Researcher: The target is a bacterial nucleic acid-binding protein with this sequence: MNSVIVADAGPLIALSKIDHLNLLHQMYGDVLIPPAIFKELALESQKAGTAILKTALSEGKLQVVEVHPLKEKSSLGLLLDPGEVEAILLAEQMNCRFLLIDERKGRIVAKKRGIPIVGICGLLLLAKEEGFIPLVAPLLNKLLDIGYRLSSQLISDVTNRAKEQMKPV

The starting design is a 63-residue minibinder: DRRKRIIRRIIKIVEAIMRIVERLLAAAGNEDDDLKEIIKLLDLLIAILKAELNGDDDSDNYF

This is the structural model for those sequences.
């Protein structure tokens, strides 16, 4: 049984900025990323606050896995950016438990291809349900503070599911 | 909404193209891998365009 997950750059960067990237390792072990996502993370590392991502890569918690050359890579690239294309193809290649992804077009494509998907808010709900974090709402506030896009409806749905209330910002 | 009307027109054009490609694939005995790939791409494009019409519902599969 394959229990690995594949992750897109956005959720990884966001988790790193709120100091909770370790959550993925605690819950799922090694997290796989394709070369295009590694490139995105490397570019982001030129910004302040990304040393955690480099440490995770060096310690084997994020593992770079090559994506097989398929002609679908070029056709999907007409609709999606390279990171999303490779993340989707890697998720299929590995029969992953799920693909961690929040970008809307990528989620639509992954879903139509039968790939299980989870967003960062869904991850936080799972983490609370399984006892890895005590509360979701403080982490939602931290995501908003770093500029992560969370709609009012998504925040409401997640906090209602968590049986929590958001404090006014 | 003018943007939504334009998107609906584009969807209809893409759907018409997909029907033409489906006829070509059938004429090729359903064994042309390039035509199959084109159909898959057009279907994905239609799904993306339809989601643009419903732009405020981004939370449907975050679990």
């Amino acid at each position: 049984m394959n229990s690995v997950i594949v992750a897109d750059a956005g959720p990884l960067i966001a988790l790193s900025k709120i100091d909770h990237l370790n959550l993925l390792h605690q819950m799922y072990g090694d997290v796989l990323i394709p070369p295009a996502i590694f490139k995105e993370l490397a570019l982001e590392s030129q910004k302040a606050g990304t040393a955690i991502l480099k440490t995770a890569l060096s310690e084997g918690k994020l593992q770079v896995v090559e994506v097989h050359p398929l002609k679908e890579k070029s056709s999907l690239g007409l609709l999606l950016d390279p990171g999303e294309v490779e993340a989707i193809l890697l998720a299929e290649q590995m029969n992953c438990r799920f693909l961690l992804i929040d970008e809307r077009k990528g989620r639509i494509v992954a879903k139509k291809r039968g790939i299980p998907i989870v967003g960062i808010c869904g991850l936080l709900l799972l983490a609370k349900e399984e006892g890895f974090i005590p509360l979701v709402a403080p982490l939602l506030n931290k995501l908003l503070d770093i500029g992560y896009r969370l709609s009012s409806q998504l925040i409401s749905d997640v906090t209602n599911r968590a049986k929590e209330q958001m404090k006014p910002v | 909404d003018r943007r939504k009307r334009i998107i609906r027109r584009i969807i209809k054009i893409v759907e018409a193209i997909m029907r033409i490609v489906e006829r070509l694939l059938a004429a090729a005995g359903n064994e042309d891998d390039d035509l199959k790939e084109i159909i898959k791409l057009l279907d994905l494009l239609i799904a993306i365009l339809k989601a643009e019409l419903n732009g405020d519902d981004d939370s449907d599969n975050y679990f």

Where do they meet?

Modeller: The binder's second helix lays L41, L44, L45 and I48 across target S75, L79, K105, V109 and K112. Around them, binder D34, D43 and E52 form salt bridges with target K71, K112 and R104. The binder's tail ends in Y62 and F63, which reach target G119, L125, L154, V158 and R161. All structures and outcomes here are computed predictions, untested by experiment.

Researcher: Does binding rise after A51→S/Y62→K?

Modeller: Yes, predicted binding rises, and this candidate becomes the current lead. K62 trades the tyrosine's packing against target L154 and V158 for a salt bridge with target D157, while binder F63 takes over the backbone hydrogen bond to target G119. S51 largely loses alanine's contacts with target R104 and I108. The rearranged tail may explain the gain, but the two mutations arrive together.

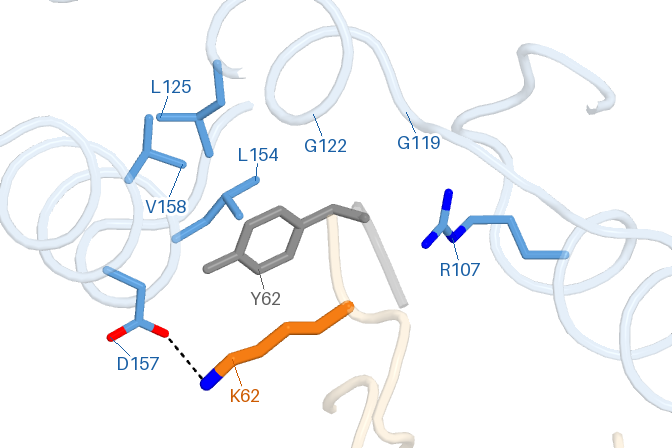
Y62→K near target L154, D157 and V158, with the old side chain gray, the new one orange and target residues blue. Each close-up shows one of several predicted models, with close polar atoms joined by dashes; the text goes by what most predictions agree on, which may be fewer bonds.

Researcher: Does E31→K/S59→P sacrifice binding strength?

Modeller: No, predicted strength is about the same, and the lead stays. Neither loop position holds a steady contact with the target before or after. Target K111 loses its salt bridge with binder D57 but gains a hydrogen bond from the backbone of binder D60.

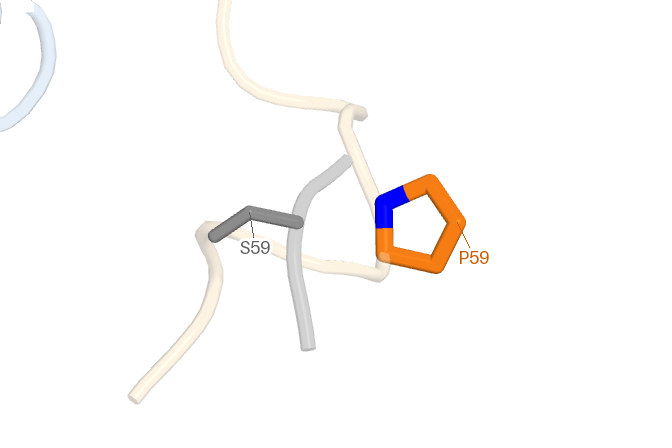
S59→P, with the old binder overlaid on the new pose and no target residue near enough to draw.

Researcher: For L44→R, which way does binding move?

Modeller: Sharply downward in the prediction. L44 sits against target L79, V109 and K112, whereas the arginine variant cannot be placed reliably. A positive charge probably suits neither the hydrophobic patch nor its basic rim.

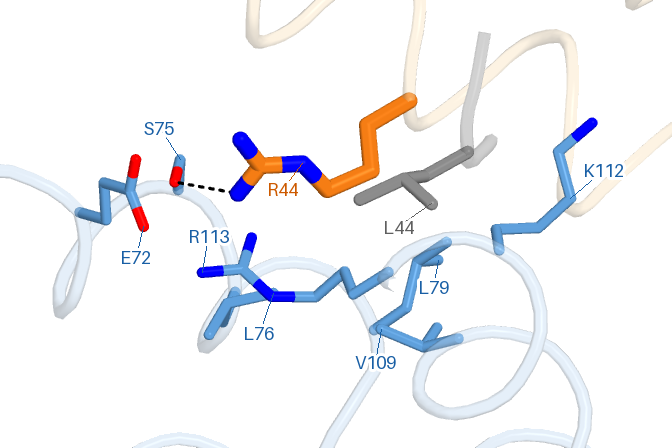
L44→R among target L76, L79, V109, K112 and R113.

Researcher: Is binding preserved in L41→E/K62→R?

Modeller: No, modelled binding is reduced. E41 keeps leucine's contact with target S75 and adds a hydrogen bond, but binder E37 loses its own bond to that serine. R62 gives up the salt bridge with target D157 despite keeping the charge. Either mutation could be responsible.

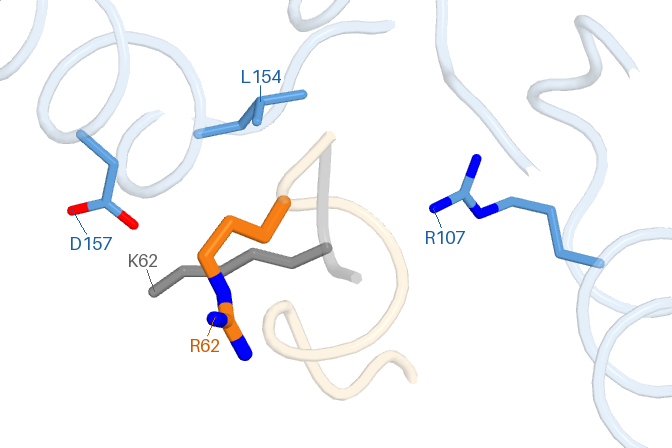
K62→R near target R107, L154 and D157.

Researcher: Should L44→S/S51→A count as a gain-of-binding variant?

Modeller: No, it is predicted to be neutral, so neither mutation is kept. The small S44 only grazes target L79, V109 and K112, while A51 recovers its backbone hydrogen bond to target R104. That bond and new packing elsewhere may offset the missing leucine.

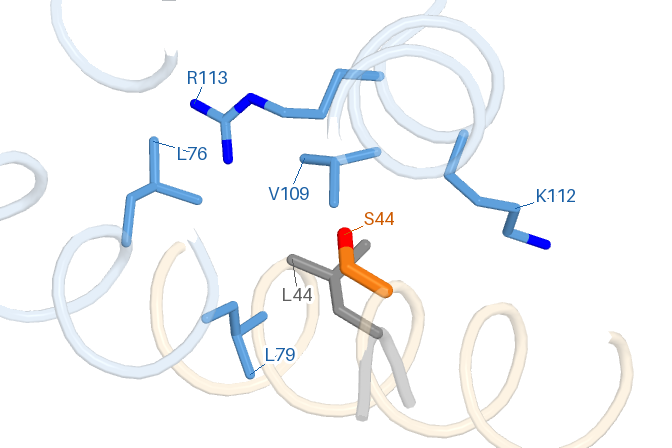
L44→S beside target L79, V109 and K112.

Researcher: Does binding rise after L41→R?

Modeller: No, predicted binding falls steeply. L41 rests against target S75, and with arginine no dependable binding arrangement emerges. A long, charged side chain may be hard to accommodate beside the target's leucines there.

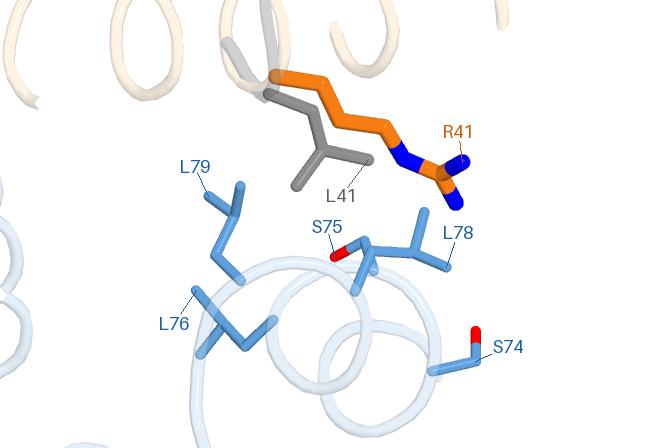
L41→R near target S75, L76, L78 and L79.

Researcher: Does E37→T/S51→V cost binding strength?

Modeller: Yes, it is expected to. In the lead, E37 hydrogen-bonds to target S75 and S51 lies at the edge of target R104 and I108, but the new contacts are too uncertain to describe. Both replacements branch at the beta carbon, which tends to be unfavorable in a helix and may contribute.

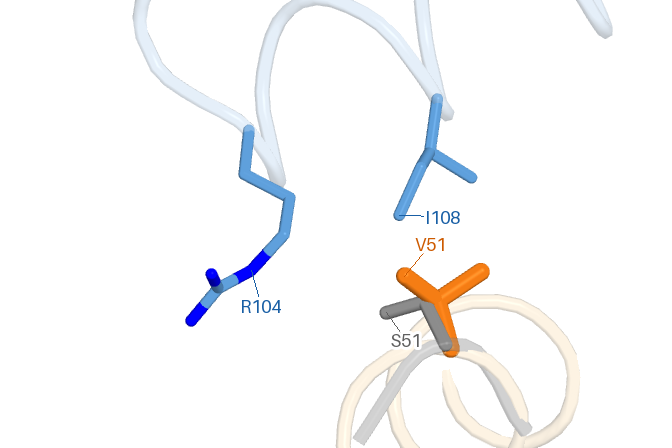
S51→V beside target R104 and I108.

Researcher: For E52→D/F63→I, what is the direction of any change?

Modeller: Upward: computed binding improves, and this becomes the current lead. The shorter D52 keeps the salt bridge with target R104. I63 retains the backbone bond to target G119 and packing against L154, V158 and R161, and touches G122 instead of L125 and D157. Binder D57 switches from target K111 to R149, and binder K62 loses its salt bridge. This candidate alone cannot apportion the credit.

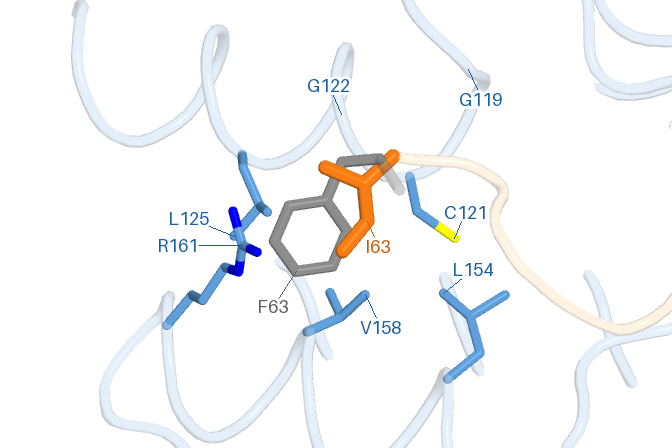
F63→I among target G119, G122, L154, V158 and R161.

Researcher: Does binding survive I48→K intact?

Modeller: No, it is predicted to be greatly reduced. I48 nestles against target L79, K105 and I108, and the lysine variant finds no convincing placement. The likely problem is burying a positive charge among hydrophobic side chains and next to another lysine.

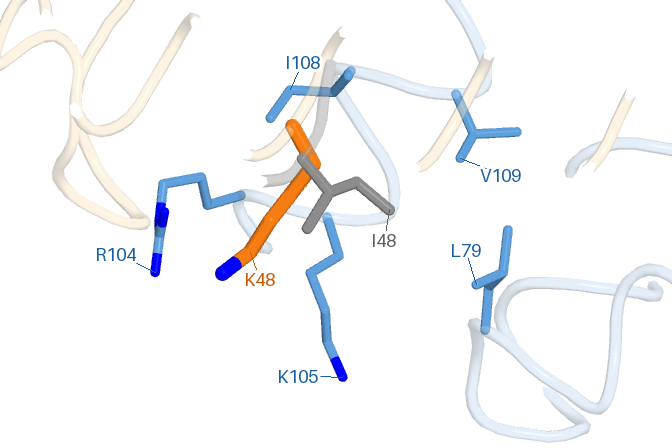
I48→K near target L79, K105 and I108.

Researcher: Is S59→P/I63→F a gain-of-binding variant?

Modeller: No, it loses predicted binding. In this lead, S59 packs against target R149 and S151 and makes backbone hydrogen bonds with S151. Proline, which has no backbone NH, loses those contacts, and binder D57 parts from target R149. F63 regains target L125 and D157. Proline may have been tolerated earlier because S59 then had no steady contacts to lose.

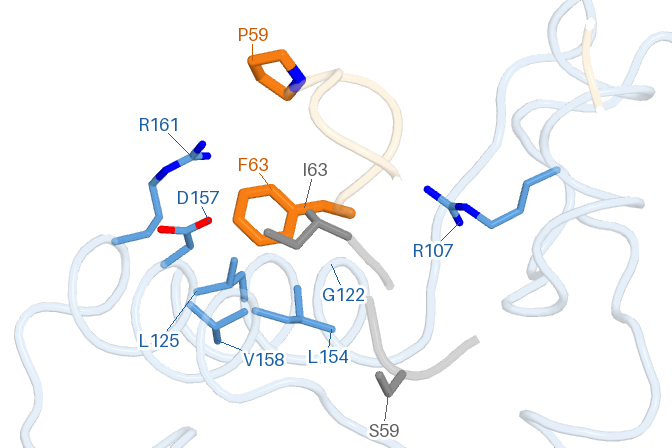
S59→P/I63→F, with target L125, L154, D157, V158 and R161.

Researcher: Does binding rise after I63→F alone?

Modeller: No, it stays flat in the prediction, and the lead keeps I63. Both residues bond to target G119 through the backbone and cover L154, V158 and R161. This points to S59→P as the cause of the preceding loss, and suggests that E52→D supplies the earlier gain.

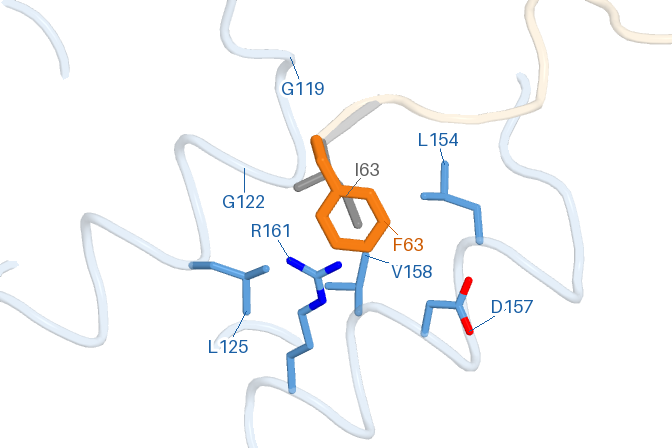
I63→F among target G119, L125, L154, V158 and R161.

Researcher: Does L44→Y sacrifice binding strength?

Modeller: No, predicted strength improves greatly, making this the current lead. Y44 keeps leucine's contacts with target L79, V109 and K112, extends to L76 and R113, and hydrogen-bonds to R113. Binder D43 also gains packing against target K112. Tyrosine seems to match both parts of the site, with a ring for the hydrophobic patch and a hydroxyl for the polar rim.

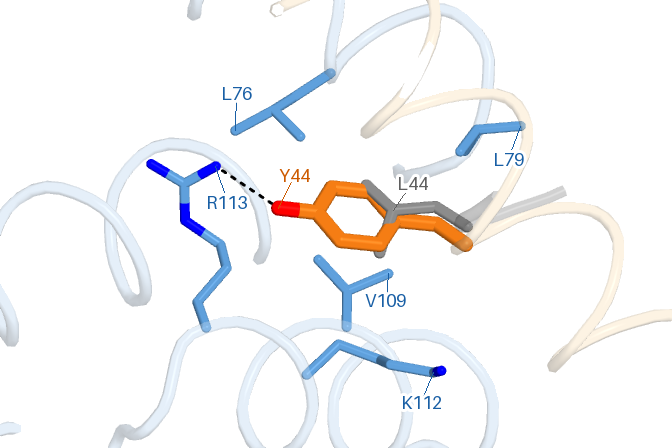
L44→Y among target L76, L79, V109, K112 and R113.

Researcher: Which way does binding go with L41→W/S51→Y?

Modeller: Far downward, as modelled. W41 exchanges target L76 for L78 and L79 and bonds to the backbone of S75. Y51 packs against target R104 and I108, but loses the hydrogen bond that S51 makes to R104 in this lead. Binder D57 and D58 lose their links to target R149 and R104. The added bulk may displace the tail, though neither mutation is isolated.

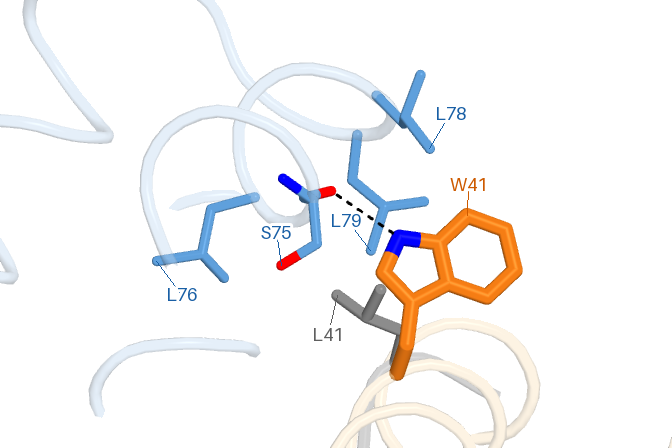
L41→W beside target S75, L76, L78 and L79.

Researcher: Is binding preserved in L41→K/D52→P?

Modeller: No, predicted binding is much weaker. K41 still touches target S75 but not L76, and P52 gives up the salt bridge with target R104. The same D57 and D58 links disappear from the binder's tail. Proline may also distort the end of the helix.

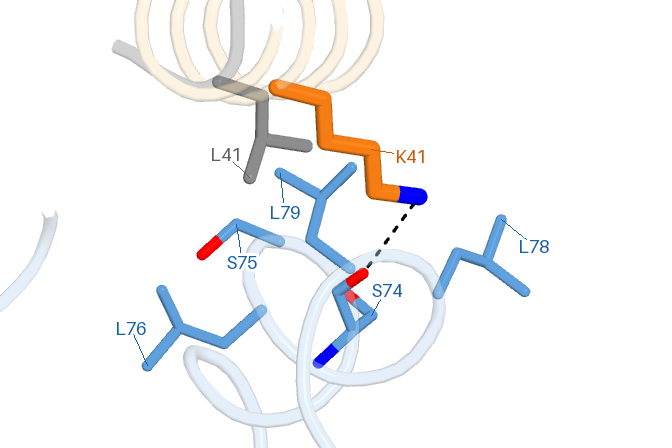
L41→K near target S75, L76 and L79.

Researcher: Should Y44→W be considered a gain in binding?

Modeller: No, it is a large computed loss. Tryptophan touches the same target residues as tyrosine but lacks the hydrogen bond to R113. Binder L41, D43 and L45 also lose packing against target L76, K112 and L79, respectively. The larger ring plausibly keeps its neighbors from settling onto the surface.

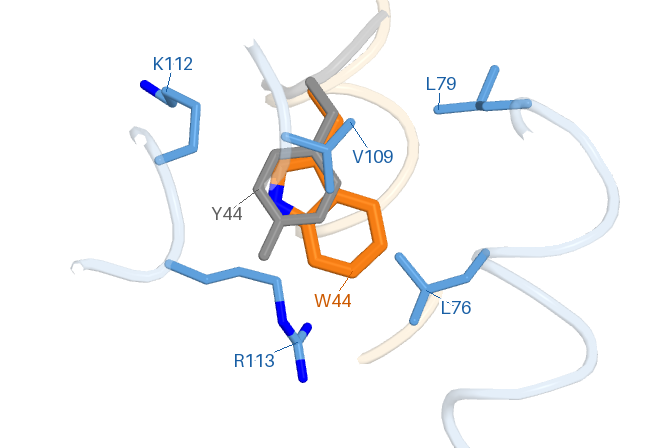
Y44→W among target L76, L79, V109, K112 and R113.

Researcher: Does binding rise after A47→I/S51→R?

Modeller: No, it is expected to fall sharply. I47 presses against target I108 and K112, which alanine hardly reaches. R51 touches target I108 and bonds to R104 through its backbone. However, binder D43 loses packing against target K112, and binder D57 loses its bridge to target R149. Crowding or extra positive charge beside a basic helix could be the cause.

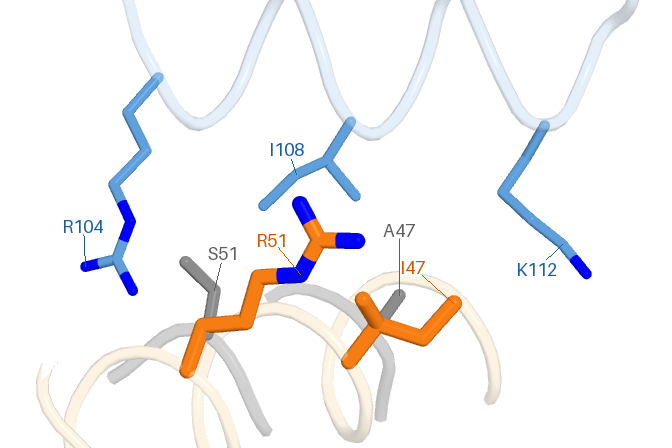
A47→I/S51→R beside target R104, I108 and K112.

Researcher: Does E37→A/I63→A give up binding strength?

Modeller: Yes, predicted strength drops, and the lead stands. A37 loses the hydrogen bond and packing with target S75. A63 keeps the backbone bond to target G119 but no longer covers G122, L154, V158 or R161. Both truncations remove contacts, so their shares of the loss are unclear.

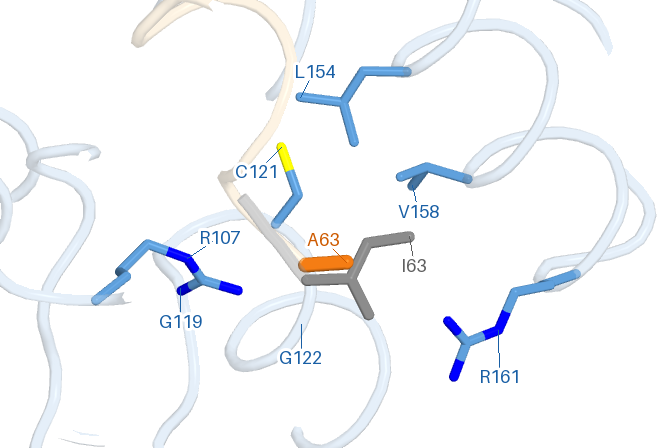
I63→A near target G119, G122, L154, V158 and R161.

Researcher: Which design is best overall?

Modeller: The one carrying L44→Y/A51→S/E52→D/Y62→K/F63→I, predicted to bind far better than the start, with a confidently modelled interface: DRRKRIIRRIIKIVEAIMRIVERLLAAAGNEDDDLKEIIKLLDYLIAILKSDLNGDDDSDNKI

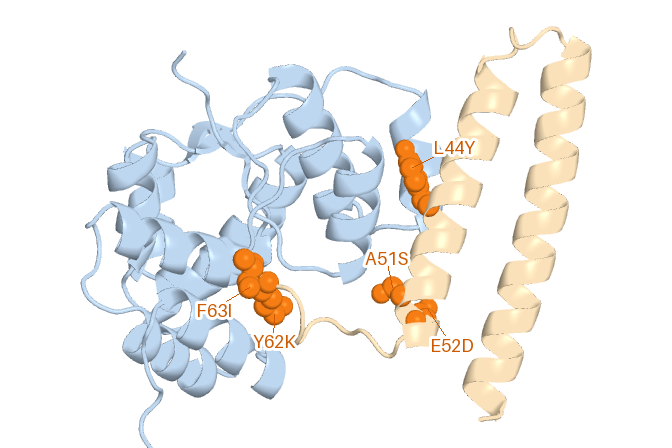
The whole final complex, with the target pale blue, the binder pale orange and side chains that differ from the start as orange spheres.

Researcher: What does this target want from a binder?

Modeller: The predictions favor a helix with a closely fitted hydrophobic face: binder L41, L45 and I48 over target L76, L79 and I108, and above all tyrosine at 44, reaching target R113. Around that face they favor acidic side chains, with binder E37, D43 and D52 meeting target S75, K112 and R104, and small residues at 47 and 51.

In the favored tail, binder D57 pairs with target R149, while the backbone of binder S59, K62 and I63 bonds to target S151 and G119 through G122. Position 63 suits a sizeable hydrophobic side chain, either isoleucine or phenylalanine.

The predictions most clearly disfavor positive charge at binder 41, 44 or 48, and tryptophan at 44. Paired mutations also argue against bulk at 41, 47 and 51, proline at 52, and proline at 59 once that backbone engages the target.